# Designing a minibinder against an archaeal flavodoxin family protein

The target, a flavodoxin family protein from a Candidatus Methanomethylophilaceae archaeon: MSNIVAISCSPRPNGSSAQITDAFLDGAMGLSTNLVTLHRPVKFKSIQDCHRCMGCKSSGKCVIDDDIREVLDDIKTADCVVFSTPVYFEGPNALYKMVEDRMYSFLDVNKVSTLEPGKKALLIITSCYPESDLDRVAETLSNNLKTIGFEMLDVITYCDNYGENPVSKNEELIHRAKSLGRKMRNTPTV

The starting 90-residue binder: GEPIFWYLIKFNAKRKAKEKIRLFIKKQAEVNPEYPSDALIVPEEEKIEIFVLTTKTFAELLKDFVEKELGVKAELKRIQPKKDGYGFDL

The two are predicted to dock like this:
Amino acid sequence: MSNIVAISCSPRPNGSSAQITDAFLDGAMGLSTNLVTLHRPVKFKSIQDCHRCMGCKSSGKCVIDDDIREVLDDIKTADCVVFSTPVYFEGPNALYKMVEDRMYSFLDVNKVSTLEPGKKALLIITSCYPESDLDRVAETLSNNLKTIGFEMLDVITYCDNYGENPVSKNEELIHRAKSLGRKMRNTPTV
Amino acid sequence: GEPIFWYLIKFNAKRKAKEKIRLFIKKQAEVNPEYPSDALIVPEEEKIEIFVLTTKTFAELLKDFVEKELGVKAELKRIQPKKDGYGFDL
Repeated sequence: MSNIVAISCSPRPNGSSAQITDAFLDGAMGLSTNLVTLHRPVKFKSIQDCHRCMGCKSSGKCVIDDDIREVLDDIKTADCVVFSTPVYFEGPNALYKMVEDRMYSFLDVNKVSTLEPGKKALLIITSCYPESDLDRVAETLSNNLKTIGFEMLDVITYCDNYGENPVSKNEELIHRAKSLGRKMRNTPTV
Repeated sequence: GEPIFWYLIKFNAKRKAKEKIRLFIKKQAEVNPEYPSDALIVPEEEKIEIFVLTTKTFAELLKDFVEKELGVKAELKRIQPKKDGYGFDL
């Protein structure tokens, strides 16, 4: 059984990053025993940024008991985590950044990851603006995830050019996302 | 075997309740491998939705577990995936 956690940080369910996430999840489920949990941080009611209190350093568990802590706990047991966000001002949106900041709890006092080795991450980053430097944003976020302790399954960037090129019309992109999801199926036997 | 369909189970519960559900599904997959148990859990503000691809027998077992363990009323409904998109027709 693969344990998959998706953290879809788009404020809208039909945003480009959310659609690519949904395609991955569609690929990951079907006649197997995958367990998927989908978090949409825009719907969180109790959310705080990291307080830098250092309460996590002895236990590896953040002491702030809010909706983000539930995400952190789910990440600890996941085989694969999908992180998706629109690009706002040449970075992730605030919802993604709040989750990212709280993943500081996965680094010990020597800044060494406490996550189980081999935990995979898929990073999905989208923009509607062709002038966005998606490659630079993707490099920064991917490096942060590696430092936190993830092995990158893939990094998907996509610009829909002010909505002219919607994800729904991009068969290659959808196929790529579904294909990555199918790799997480745990029943390869005939 | 018993036919397999998508089912939606939904109920009012806090996000933390998802962990008992995840553990139940994981254990059932180990003990009863004949139950396909692909499951998508969507914990929202005060509501949890579970989309599960399985038999009617397991879908009802999961609903009963949720009601007993969490002390809630749960809805169980057979659903279909969207024909031309992702997700479900609800």

The site centres on the target's T33–H39 strand, the M29–S32 loop before it, and a neighbouring helix bearing acidic D67, E70 and D74. The binder's second strand pairs with that target strand, while its first helix faces the acidic residues. Every structure and binding effect here is computed, not measured.

Each candidate is made from, and compared with, the incumbent, the best design so far.

## I41T

Problem. What does I41T, in the binder's second strand, do?

Solution. Computed binding goes down. Threonine keeps the backbone hydrogen bonds to target V36 and L38 but loses isoleucine's contact with target L35. A smaller, polar side chain probably covers that leucine poorly.

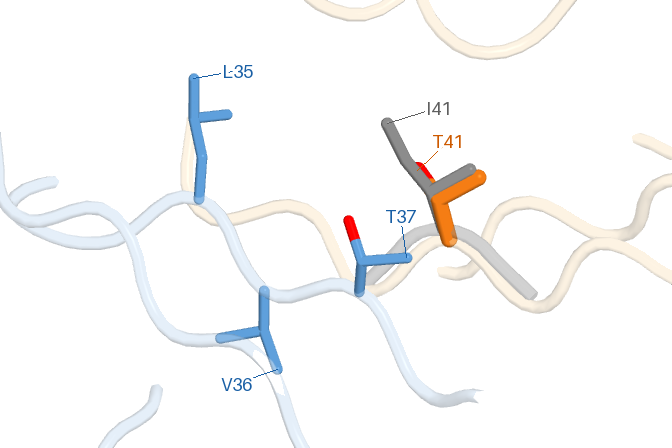
I41T beside target L35, V36 and T37, with the old side chain gray, the new one orange and target residues blue. In every panel, a dashed line is a polar contact in that particular model; the text goes by what most predictions agree on, which may be fewer bonds.

## D38N + V42L + D89E

Problem. How do D38N and V42L in that strand fare with D89E in the tail?

Solution. Predicted binding is weaker. Binder D38 hydrogen-bonds along the target's G30–N34 backbone, whereas asparagine keeps only the bond to G30. Binder L42 adds contact with target R40, and position 89 stays unengaged. The lost bonds are suggestive, but no change is isolated.

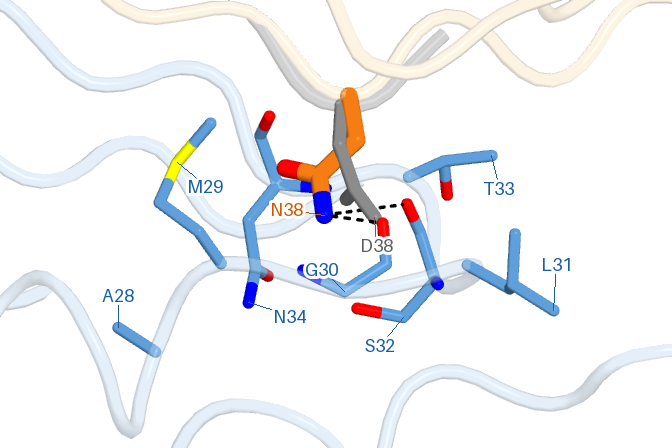
D38N with target residues A28 through N34.

## R15W

Problem. What follows from R15W in the binder's first helix?

Solution. Computed binding falls. Arginine forms a salt bridge with target D67 and rests against F44 and E70; tryptophan retains only the E70 contact. A neutral ring seems a poor substitute for a flexible cation beside this acidic patch.

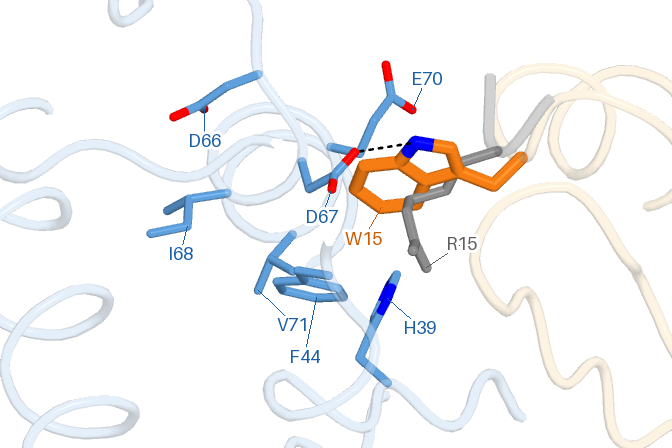
R15W near target F44, D67 and E70.

## R15T + A29V + P43I

Problem. What if helix changes R15T and A29V accompany strand change P43I?

Solution. Predicted binding is much weaker. Binder T15 hydrogen-bonds to target E70 but gives up D67 and F44. Binder V29 reaches target T33, while I43 loses proline's contact with target T37 and only grazes L38. Losing the arginine plausibly contributes, though its share is unknown.

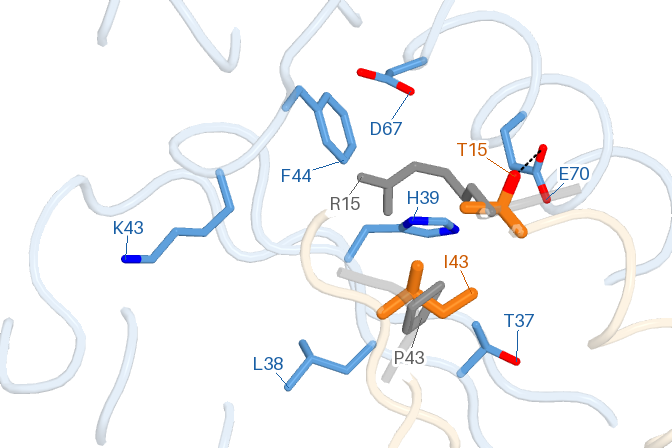
R15T and P43I with target T37, L38, F44, D67 and E70.

## E19H + A39L + E45Q

Problem. How does the binder respond to E19H in its helix, A39L in its strand and E45Q in a loop?

Solution. Computed binding goes down. Histidine removes a like charge near target D74, leucine adds contact with target L35, and glutamine still touches target K45. These look harmless or helpful, but binder K16 loses its salt bridge to target E70, and binder R22 its hydrogen bond to target N3. The responsible change is unclear.

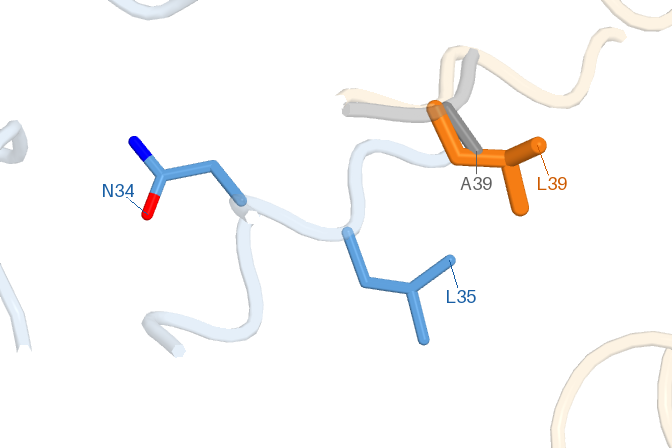
A39L beside target N34 and L35.

## E19D

Problem. What does shortening the binder's helix glutamate, E19D, do?

Solution. Predicted binding is about the same. Aspartate remains near target D74 and also approaches E70. Either acid faces like charges, so the swap apparently relieves nothing.

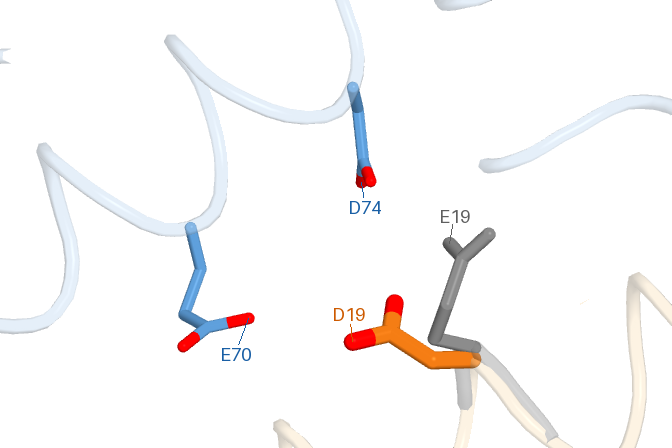
E19D near target E70 and D74.

## A39V

Problem. How does the binder fare with A39V in its pairing strand?

Solution. Computed binding goes up, and this candidate becomes the incumbent. Valine keeps the backbone bonds to target N34 and V36 and adds contact with L35. Its branched, nonpolar side chain suits strands and probably helps cover that leucine. Leucine here also reached target L35, but its companion changes prevent a fair comparison.

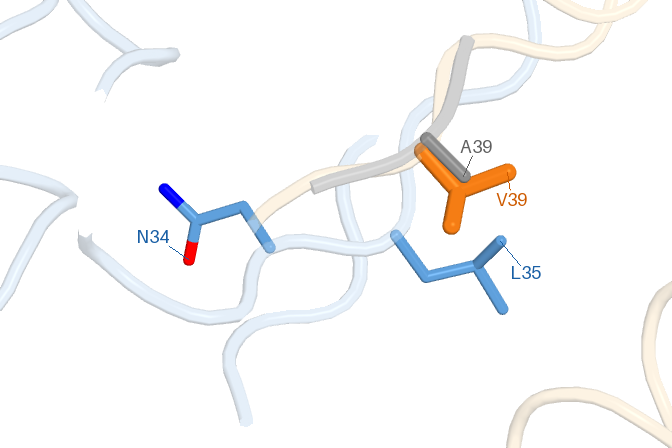
A39V beside target N34 and L35.

## K18I

Problem. With A39V carried forward, what does helix change K18I do?

Solution. Predicted binding weakens. Lysine forms salt bridges with target E70 and D74, while isoleucine merely brushes target T37 and H39. Lost charge pairing is the likely cost.

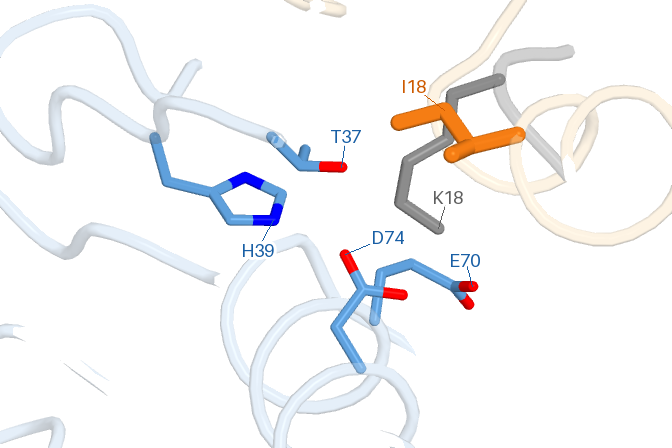
K18I among target T37, H39, E70 and D74.

## S37M + V42L + G87P

Problem. What comes of strand changes S37M and V42L with G87P in the tail?

Solution. Predicted binding is stronger, making this the new incumbent. Binder M37 adds contact with target M1 and pairs with the backbone of target S32 and N34, where serine paired with T33 and N34. Binder L42 keeps the contact with target L38. Binder P87 hardly meets the target, but neighbouring F88 gains contact with target L25 as Y86 loses contacts. Extra nonpolar burial may explain the gain, which belongs to the changes collectively.

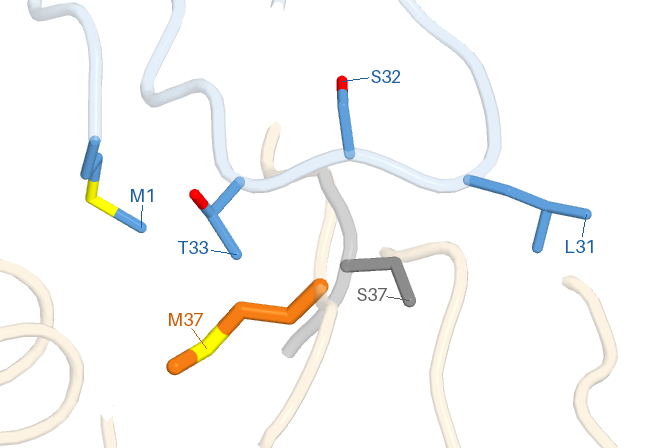
S37M near target M1, L31, S32 and T33.

## I21V + D38N + I41T

Problem. On the incumbent carrying S37M + A39V + V42L + G87P, how does I21V + D38N + I41T fare?

Solution. Computed binding drops sharply. Binder position 21, in the helix, has no lasting target contact with either residue. Binder N38 loses bonds to target L31 and N34 but gains one to A28, and binder T41 loses target L35. I41T is a suspect, having already lowered predicted binding alone.

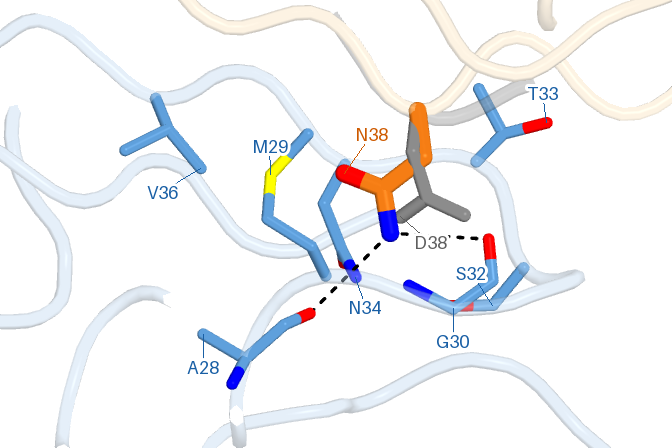
D38N with target A28, M29, G30, S32 and N34.

## D38N + I41T + D89E

Problem. What happens when D38N and I41T come with D89E instead?

Solution. Predicted binding is far weaker. Binder N38 bonds to the backbone of target G30 and S32 but no longer L31 or N34. Binder T41 again loses target L35, and E89 stays unengaged. The shared strand changes probably matter most, but remain entangled.

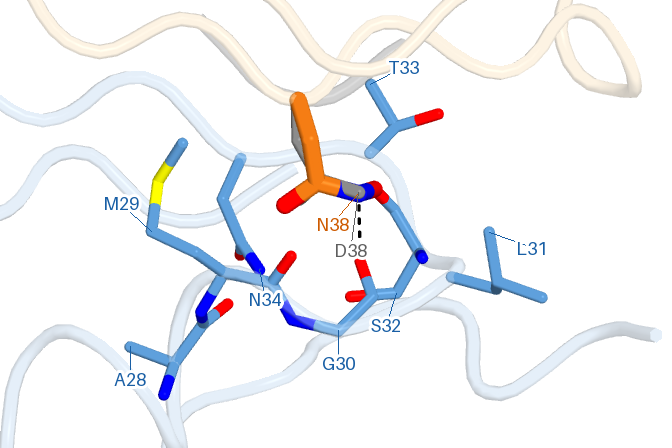
D38N with target residues A28 through N34.

## V31I + D38N + Q80D

Problem. How does D38N fare with the binder's helix change V31I and loop change Q80D?

Solution. Computed binding is essentially unchanged, and the incumbent stays. Binder positions 31 and 80 make no steady target contact before or after. Asparagine bonds to target A28, G30 and S32, giving up L31 and N34. It can evidently be tolerated here, which shifts suspicion for the two preceding candidates toward I41T.

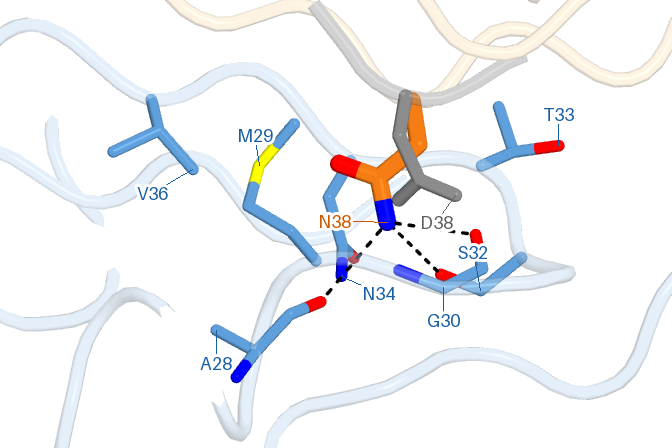
D38N with target A28, M29, G30, S32 and N34.

## I25K + I41T + D89E

Problem. What does helix change I25K do alongside I41T and D89E?

Solution. Computed binding goes down steeply. Binder positions 25 and 41 both lose target L35, although the lysine hydrogen-bonds to the backbone of target T33 and N34. Binder E89 remains uninvolved. The binder shifts, and its R15 loses packing against target F44 and D67. Polar residues around the leucine may be responsible.

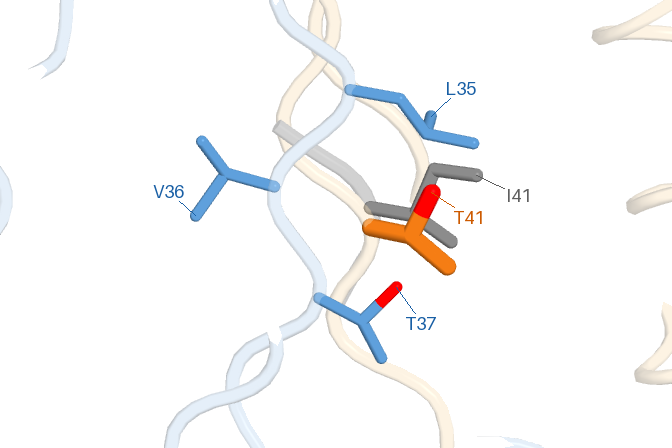
I41T beside target L35, V36 and T37.

## R22V + D38K + F88Y

Problem. How does R22V + D38K + F88Y, spanning the binder's helix, strand and tail, fare?

Solution. Predicted binding is much weaker. Valine keeps contact with target L35 but forfeits arginine's salt bridge to D74 and hydrogen bonds to N3, T37 and T77. Binder K38 bonds only to target M29 and G30. Tyrosine abandons phenylalanine's contacts with target D22, L25, D26 and L38. Any of these losses could matter.

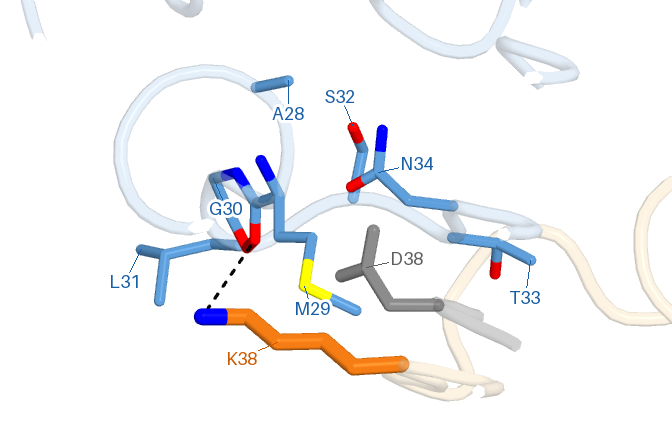
D38K with target residues A28 through N34.

## I41T

Problem. What does I41T alone do to the current incumbent?

Solution. Computed binding falls a long way. Backbone pairing survives, but contact with target L35 disappears, and binder R22 loses its hydrogen bond to target T37. This change suffices for a large loss, so the combinations containing it need no further culprit.

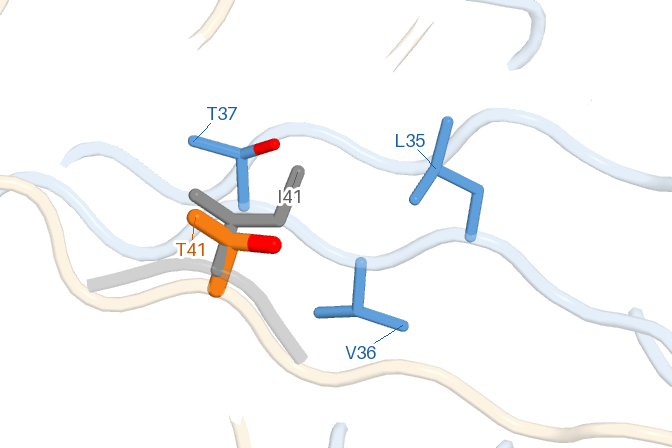
I41T beside target L35, V36 and T37.

## K18Y + I25V + D38E

Problem. What results from helix changes K18Y and I25V with strand change D38E?

Solution. Predicted binding is far weaker. Tyrosine touches target T37, H39 and E70 and hydrogen-bonds to D74, but cannot replace lysine's salt bridges. Valine keeps target M1 and loses L35. The longer glutamate still bonds to target G30, S32 and N34 but loses M29 and L31. The costs cannot be separated, though losing the lysine echoes K18I.

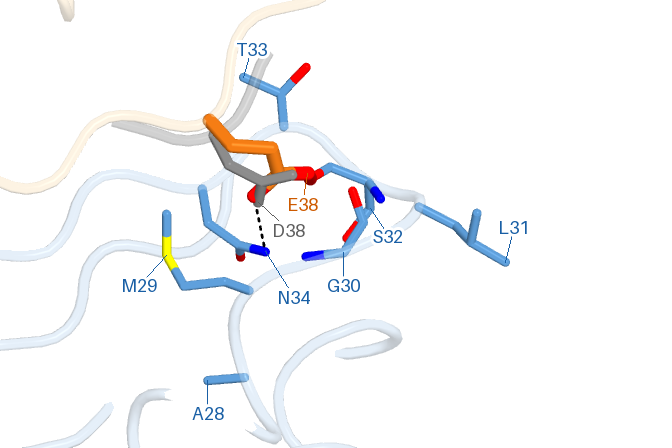
D38E with target residues A28 through N34.

## I25K

Problem. What does I25K do by itself?

Solution. Computed binding goes down sharply. Isoleucine lies against target M1 and L35; lysine leaves M1, lies along T33–L35 and hydrogen-bonds to the T33 backbone. The binder again shifts, pulling its W6 from target M29 and its R15 from target F44. A charged side chain seems ill suited to this nonpolar spot, even while touching the leucine.

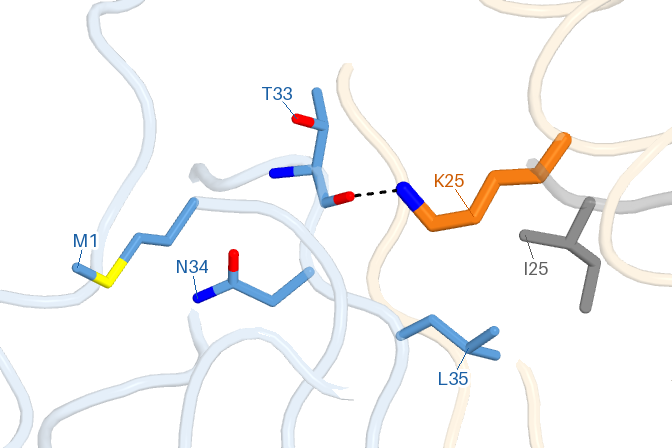
I25K among target M1, T33, N34 and L35.

## What this target wants

The best design carries S37M + A39V + V42L + G87P. Its predicted binding is stronger than the starting binder's, and its interface is modelled with confidence.

Its sequence: GEPIFWYLIKFNAKRKAKEKIRLFIKKQAEVNPEYPMDVLILPEEEKIEIFVLTTKTFAELLKDFVEKELGVKAELKRIQPKKDGYPFDL

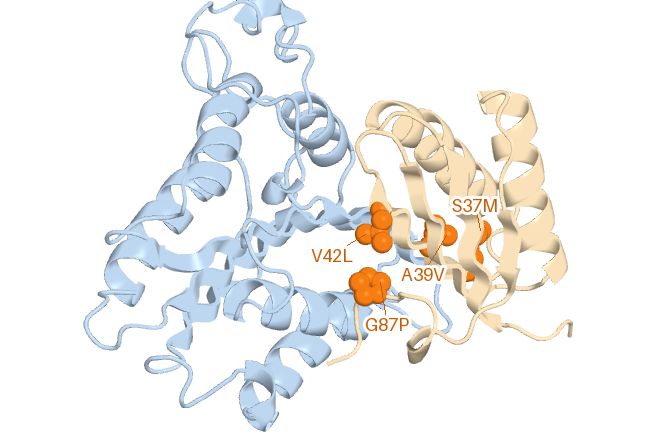
The final complex, with the target pale blue, the binder pale orange and side chains differing from the start as orange spheres.

The predictions favor a paired strand with nonpolar cover around target L35 and M1: binder I41, V39 and I25. Avoid threonine at 41 and lysine at 25. Binder M37, L42 and P87 are supported only as a group.

Facing the target's acidic helix, the predictions favor long, positive side chains. Binder R15 pairs with target D67, and binder K18 with target E70 and D74; neutral replacements fare worse. Binder R22 also pairs with target D74, and binder F88 lies against target L25 and L38, though neither is changed alone.

At binder position 38, the predictions favor a short hydrogen-bonding residue against the target's G30–N34 backbone. Aspartate fits and asparagine can be tolerated, while glutamate and lysine appear only in candidates with much weaker computed binding.